Engineer: The target is an anti-sigma factor antagonist from Blastococcus.

Target sequence: MDRTQTRDSGDTSGVRQFVADDLLGVEVAPSNGGAMVTVSPTGEVDFLTAAVLRSALLSCLQPPCTHVIVDLDEVTFLNCAGLTVLAEARHLAEADGIRLTLRGGQLAVRRPLQLTGLWARLTASPG

Starting minibinder: SNGDEEEKEKALSKLLVALAEAEKNPVETLVKEYGLSLKEARKIARGLKPVEEAILEVVVPKIFN

The predicted pose of the binder on its target:
Amino acid sequence: MDRTQTRDSGDTSGVRQFVADDLLGVEVAPSNGGAMVTVSPTGEVDFLTAAVLRSALLSCLQPPCTHVIVDLDEVTFLNCAGLTVLAEARHLAEADGIRLTLRGGQLAVRRPLQLTGLWARLTASPG
Amino acid sequence: SNGDEEEKEKALSKLLVALAEAEKNPVETLVKEYGLSLKEARKIARGLKPVEEAILEVVVPKIFN
């Protein structure tokens, strides 16, 4: 099965899906004319699925996007493979002037983010 | 304590990459050498998460203090 679905029309109203088997799905939902994109992973982020999350995040780190929100509420497992992807995405977003924020997430998902300082960096309000 | 914040973030990134790679090698070995299914090997590898977090809890403050 193709792990990446990129046939979206490019319309800012179009929702896209990135799929890693039955283990991880990632919904990419633009809003505000494409200026805001919500990335909503569902399932497990580990060494096997992290590349699909990476692909979804990279797909929206470009104009017209200025703000990416990663909604962790449906993530059921996240380890250092997922942290690596999120740290890389933060770096790339900053390089392009795109704000990347995290929200939600169960305690088990938030704890590794908190231990690394990524949670604080990616949930802080801009000054 | 200033001017090297980028070095500290690089050190964190190297640690995260190393821990993520530490998950991959046992899974590949279990599948390739011992004949486990990928699902079985993933379930076993999930046991590494508390170890990863214990390492982060000890090492991250040493990077950033």
């Amino acid at each position: 099965m193709d792990r990446t679905q990129t046939r979206d029309s490019g319309d800012t109203s179009g929702v896209r899906q990135f799929v890693a088997d039955d283990l991880l799905g990632v919904e990419v939902a633009p809003s505000n004319g494409g200026a805001m994109v919500t990335v909503s992973p569902t399932g497990e982020v580990d060494f096997l699925t992290a590349a699909v999350l990476r692909s979804a995040l990279l797909s929206c780190l470009q104009p017209p996007c200025t703000h990416v929100i990663v909604d962790l509420d449906e993530v059921t497992f996240l380890n250092c493979a997922g942290l690596t992807v999120l740290a890389e995405a933060r770096h790339l977003a900053e390089a392009d002037g795109i704000r990347l924020t995290l929200r939600g997430g169960q305690l088990a998902v938030r704890r590794p983010l908190q231990l690394t300082g990524l949670w604080a960096r990616l949930t802080a309000s801009p000054g | 304590s200033n001017g090297d914040e980028e070095e500290k973030e690089k050190a964190l990134s190297k640690l995260l990459v190393a821990l993520a790679e530490a998950e991959k090698n046992p899974v590949e070995t279990l599948v390739k050498e011992y004949g486990l299914s990928l699902k079985e090997a993933r379930k076993i590898a999930r046991g590494l998460k508390p170890v990863e977090e214990a390492i982060l809890e000890v090492v991250v403050p040493k990077i950033f203090n």

Analyst: All structures and binding effects here come from computation rather than measurement.

Engineer: What does L12->N do to the binder?

Analyst: It is predicted to destabilize the complex greatly. L12, in the first helix, rests against target T116, and with asparagine the binder cannot be placed reliably. A polar amide probably suits this spot less than leucine's hydrocarbon.

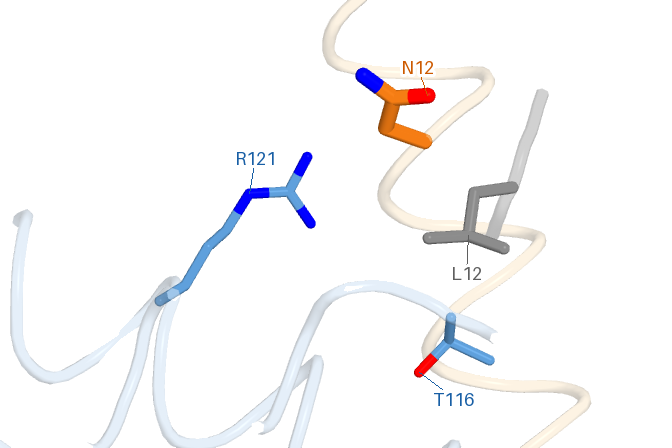
L12->N overlaid on the earlier pose, with the old side chain gray, the new one orange and target T116 and R121 blue. These views use one predicted model apiece and draw its polar contacts as dashes; the text follows the consensus of the predictions, so the two can differ.

Engineer: And L38->I with E53->R, in the second helix?

Analyst: That mutant is far inferior by the score. Position 38 still meets target L48, but arginine replaces E53's salt bridge to target R111 with a like charge, and binder E57 loses its bridge there too. Repulsion is a plausible cause, though the swaps aren't separated.

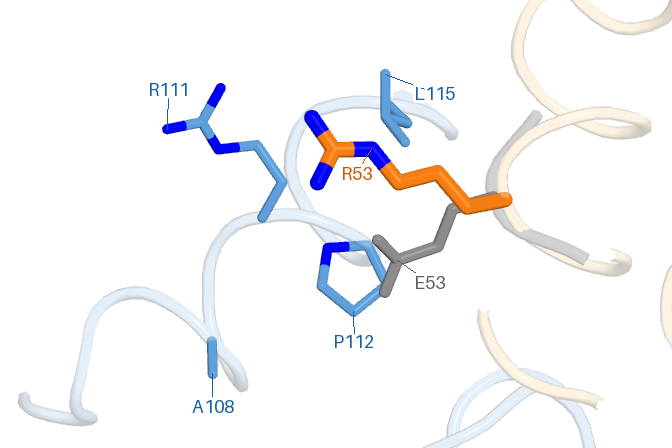
E53->R beside target A108, R111, P112 and L115.

Engineer: How about V27->E and R42->K?

Analyst: Together they are predicted to destabilize the complex severely. E27 still touches target F47, and K42 keeps the salt bridges to target E44 and D46, so the contacts explain little. Putting a charge against an aromatic face may be costly.

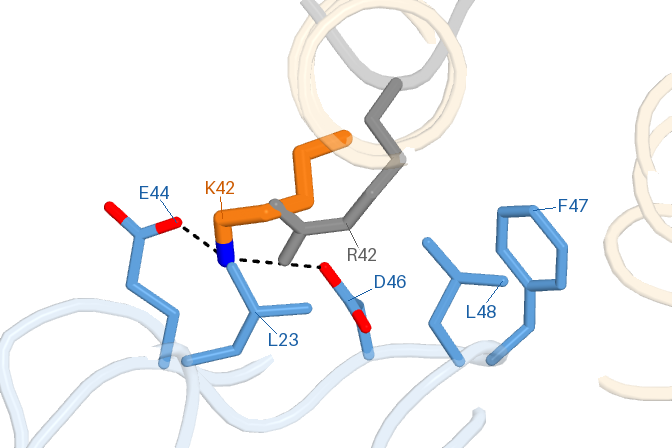
R42->K with target L23, E44, D46, F47 and L48.

Engineer: What of R42->H, E52->K and E53->D?

Analyst: By the score, this is much inferior. H42 gives up the bridges to target E44 and D46, K52 loses the hydrogen bond to target C80's backbone, and the shorter D53 no longer pairs with target R111. Any of these losses could matter.

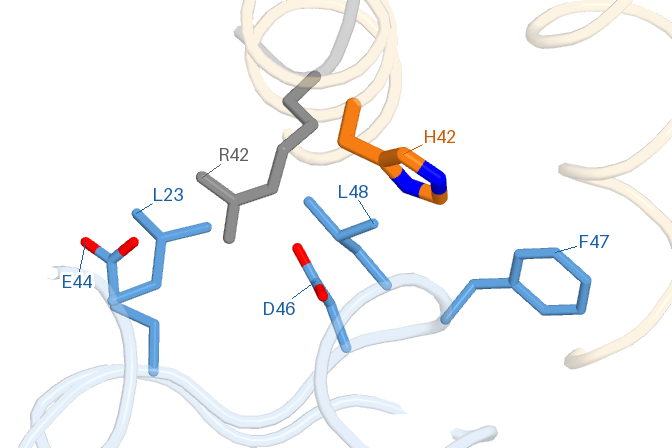
R42->H near target E44, D46, F47 and L48.

Engineer: What happens with L19->F, E23->Q and V60->A?

Analyst: A large destabilization is predicted. F19 stays against target C80, but Q23 loses the hydrogen bond to target N79 and only grazes target F47. The small A60 leaves target T116, so looser packing may contribute.

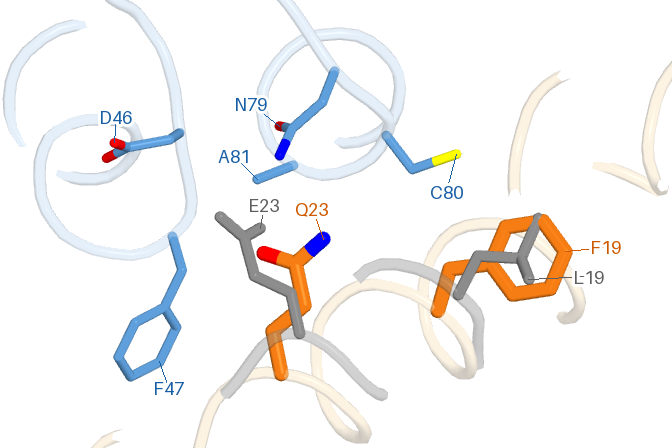
E23->Q and L19->F with target F47, N79 and C80.

Engineer: And R46->K with E57->M?

Analyst: The mutant is about level by the score. K46 retains target E44 and F77 but not the bridge to target D46, while M57 retains target L115 but not the bridge to target R111. Those two bridges look dispensable here. The working design stays unchanged.

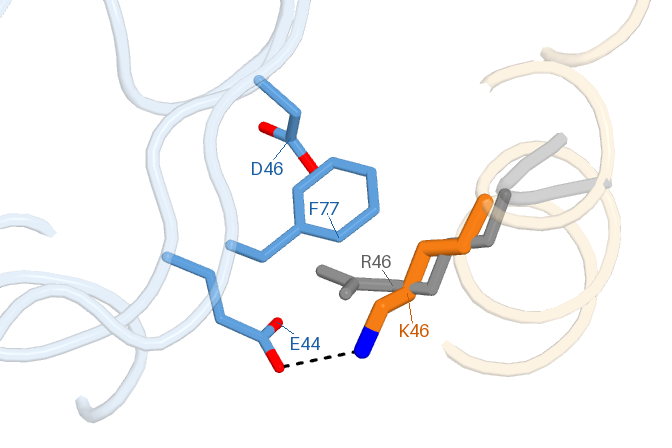
R46->K beside target E44, D46 and F77.

Engineer: How do E23->D, K24->Y and L56->V fare?

Analyst: They are predicted to destabilize the complex sharply. D23 keeps the hydrogen bond to target N79 but leaves target F47. Y24 still meets that ring, and V56 still meets target L115 and T116, so the contacts don't account for so large a drop.

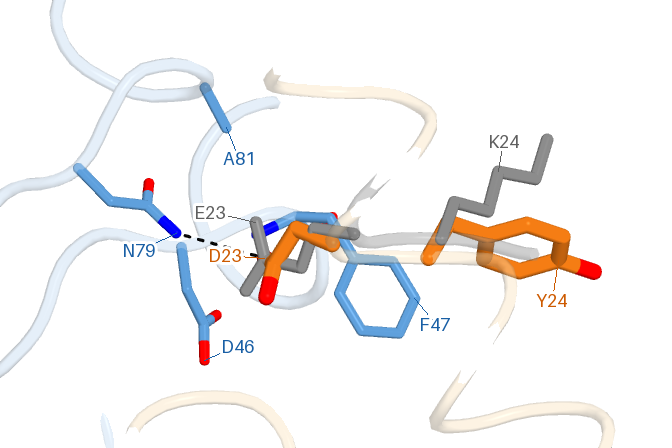
E23->D and K24->Y with target D46, F47, N79 and A81.

Engineer: What about S13->Y and E33->D, in the first helix?

Analyst: This pair is predicted to stabilize the complex and enters the working design. Serine had no steady contact, whereas tyrosine lies against target T84, A87 and E88. Position 33 has no steady partner either way. The ring's added packing is the likelier reason, though neither swap appears alone.

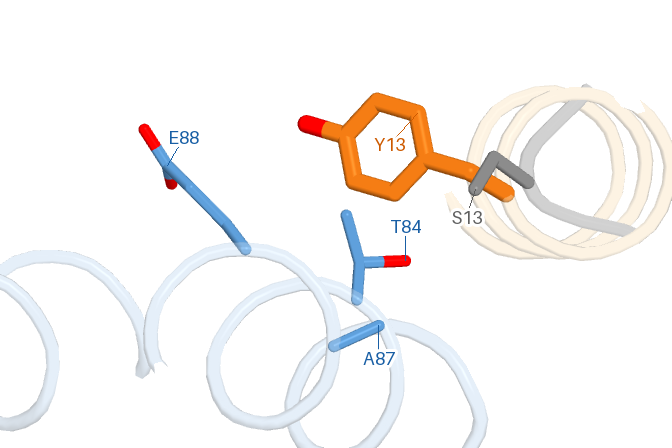
S13->Y beside target T84, A87 and E88.

Engineer: From there, R46->M and V60->F?

Analyst: The result is far inferior by the score, with no dependable binding geometry. R46 had bridged to target E44, and V60 sat against target T116. Methionine cannot pair with an acid, and phenylalanine may be too bulky.

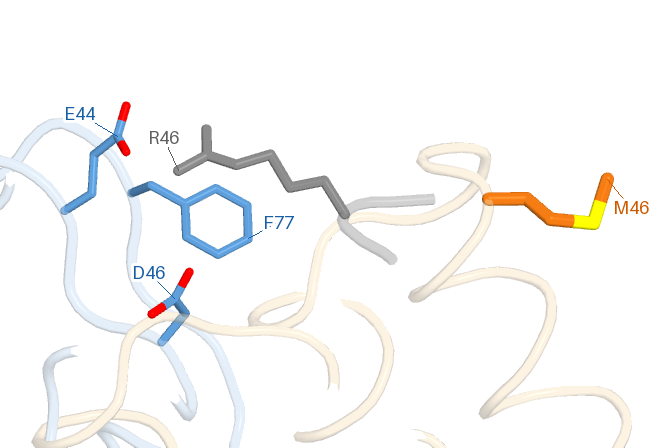
R46->M overlaid on the earlier pose, with target E44, D46 and F77.

Engineer: And L19->Q alone?

Analyst: It is predicted to destabilize the complex heavily. L19 covered target C80, and with glutamine the binder's placement becomes uncertain. That suggests this contact needs a nonpolar side chain.

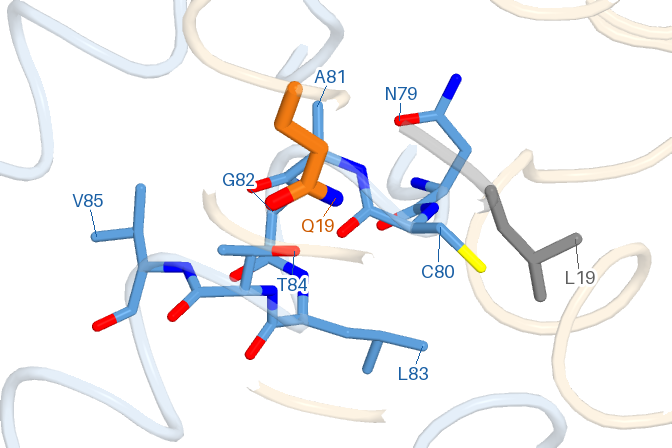
L19->Q overlaid on the earlier pose, with target N79 through V85.

Engineer: What comes of E9->L, E23->T and R46->K?

Analyst: This mutant is superior by the score and becomes the working design. L9 trades a salt bridge to target R90 for packing along target R90 and R121. T23 has no steady contact, giving up target F47 and N79 but removing an acid near target D46. K46 preserves the bridge to target E44. Binder E5 also gains a bridge to target R121, and binder L12 reaches target L118. Better packing and relief near target D46 may both help, but no swap is isolated.

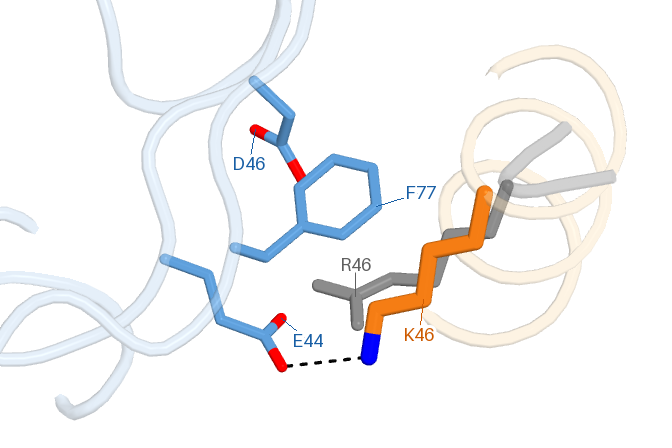
R46->K with target E44, D46 and F77.

Engineer: What does K39->S do?

Analyst: The prediction is a greatly destabilized complex, with no reliable arrangement of the chains. K39, in the second helix, had no steady target contact, so the interface doesn't explain it.

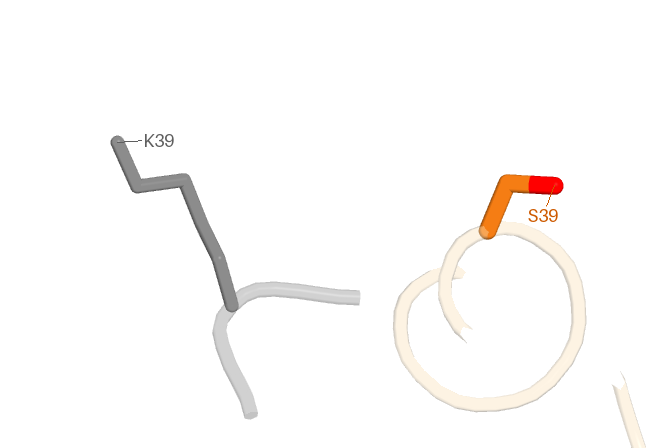
K39->S overlaid on the earlier pose, with no target residue close enough to draw.

Engineer: And E53->W?

Analyst: It is far inferior by the score. E53 paired with target R111 and leaned on target L115, while the mutant cannot be positioned with confidence. Arginine and aspartate also lost that bridge in poorly scoring mutants, suggesting that glutamate's charge and reach both count.

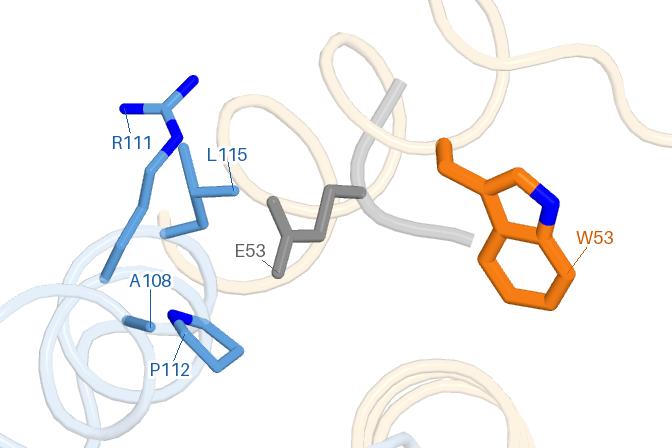
E53->W overlaid on the earlier pose, with target R111, P112 and L115.

Engineer: How about D4->E together with K39->S?

Analyst: They are predicted to destabilize the complex strongly. Neither original residue had a steady target partner, and the binding mode is again unresolved. K39->S did comparable harm alone, so D4->E needn't be at fault.

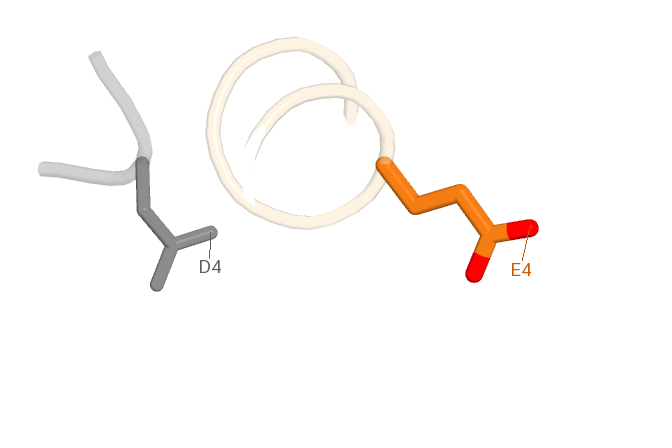
D4->E overlaid on the earlier pose, with no target residue within drawing range.

Engineer: What about P26->V?

Analyst: It is predicted to stabilize the complex, and the working design takes it on. Neither residue steadily touches the target, but binder A20 regains target A81 and binder E53 adds target P112, while binder A45 leaves target F47. Replacing proline restores a backbone NH, which may let the first helix settle better.

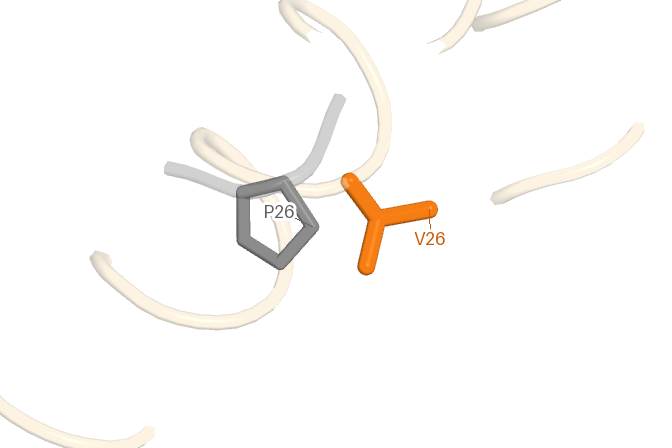
P26->V, with no target residue near enough to show.

Engineer: And L9->M?

Analyst: The score is essentially unchanged, so leucine stays. Methionine lies along target R90 and R121 just as leucine does, although binder L12 loses target L118. Either nonpolar chain seems adequate.

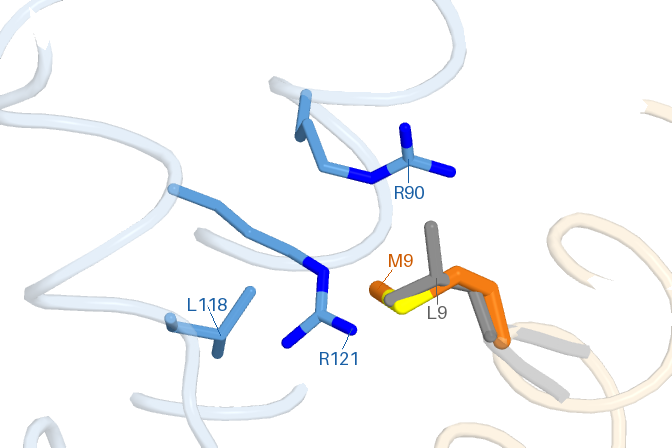
L9->M beside target R90, L118 and R121.

Engineer: How do V27->I, K49->F and L56->F compare?

Analyst: That mutant is inferior by the score. I27 keeps target F47, and F56 adds target L83 and L115. F49 still meets target F77 but cannot make lysine's hydrogen bonds to the backbone of target L78 and A108, a loss that may outweigh the extra packing.

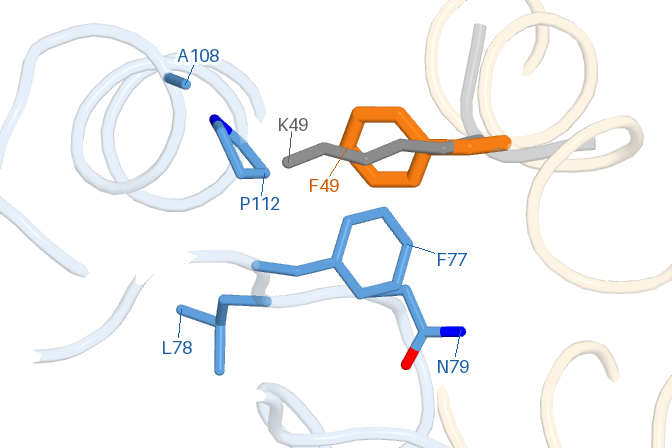
K49->F with target F77, L78, N79, A108 and P112.

Engineer: What of L12->F, K24->V and E52->D?

Analyst: They are predicted to destabilize the complex by a wide margin. F12 still touches target T116 and L118, and V24 target F47, but the shorter D52 loses the hydrogen bond to target C80's backbone. Binder L9 also slips off target R121. The blame cannot be assigned to one swap.

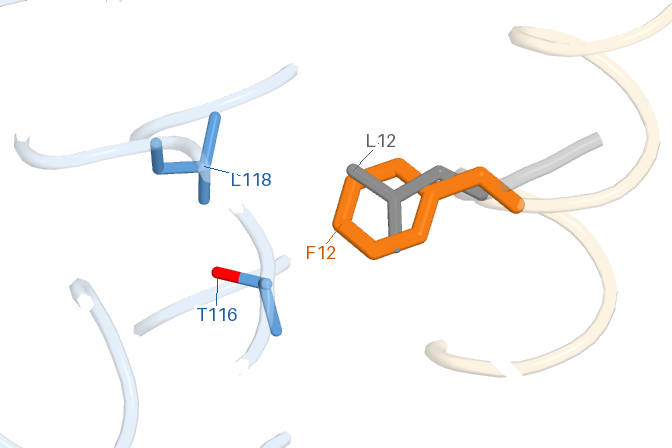
L12->F beside target T116 and L118.

Engineer: And G47->K?

Analyst: It is roughly neutral by the score and isn't kept. Neither residue at this second-helix position has a steady target contact, which may be why the added charge is tolerated.

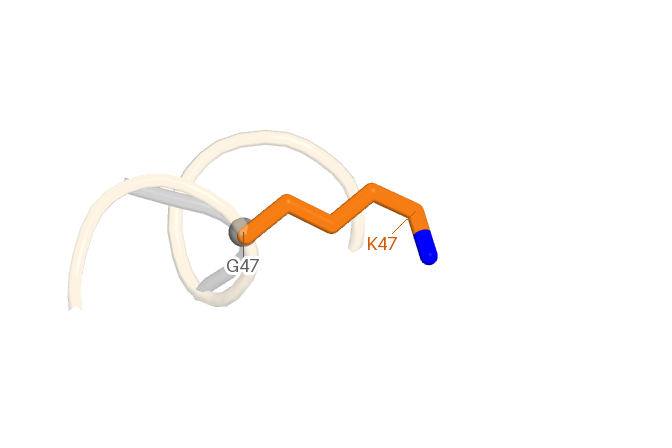
G47->K, with no target residue close enough to include.

Engineer: Which design is best overall?

Analyst: The working design carrying E9->L, S13->Y, E23->T, P26->V, E33->D and R46->K. It is far superior to the start by the score, and its interface is predicted with confidence.

Final sequence: SNGDEEEKLKALYKLLVALAEATKNVVETLVKDYGLSLKEARKIAKGLKPVEEAILEVVVPKIFN

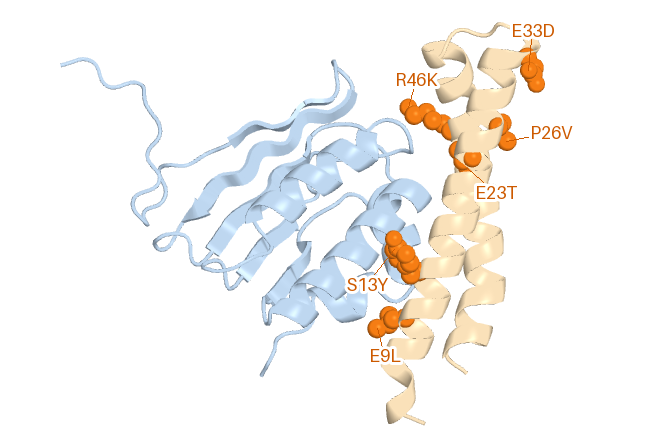
The whole final complex, with the target pale blue, the binder pale orange and side chains that differ from the start as orange spheres.

Engineer: So what does this target want from a binder?

Analyst: The predictions favor a largely nonpolar face on the first helix: leucine or methionine at 9 along target R90 and R121, L12 against target T116 and L118, Y13 over target T84 and E88, L19 on target C80, and V27 by target F47.

On the second helix they favor matched charges and hydrogen bonds. R42 pairs with target E44 and D46, and lysine or arginine at 46 with target E44. K49 bonds to the backbone of target L78 and A108, and full-length glutamates at 52 and 53 reach target C80's backbone and target R111, respectively.

They disfavor polar amides at binder positions 12 and 19, tryptophan at 53 and serine at 39, and prefer valine to proline at 26. Less certainly, since the evidence comes from combined swaps, they argue against shortening either glutamate, removing the positive charge at 42, 46 or 49, or facing target R111 with another arginine.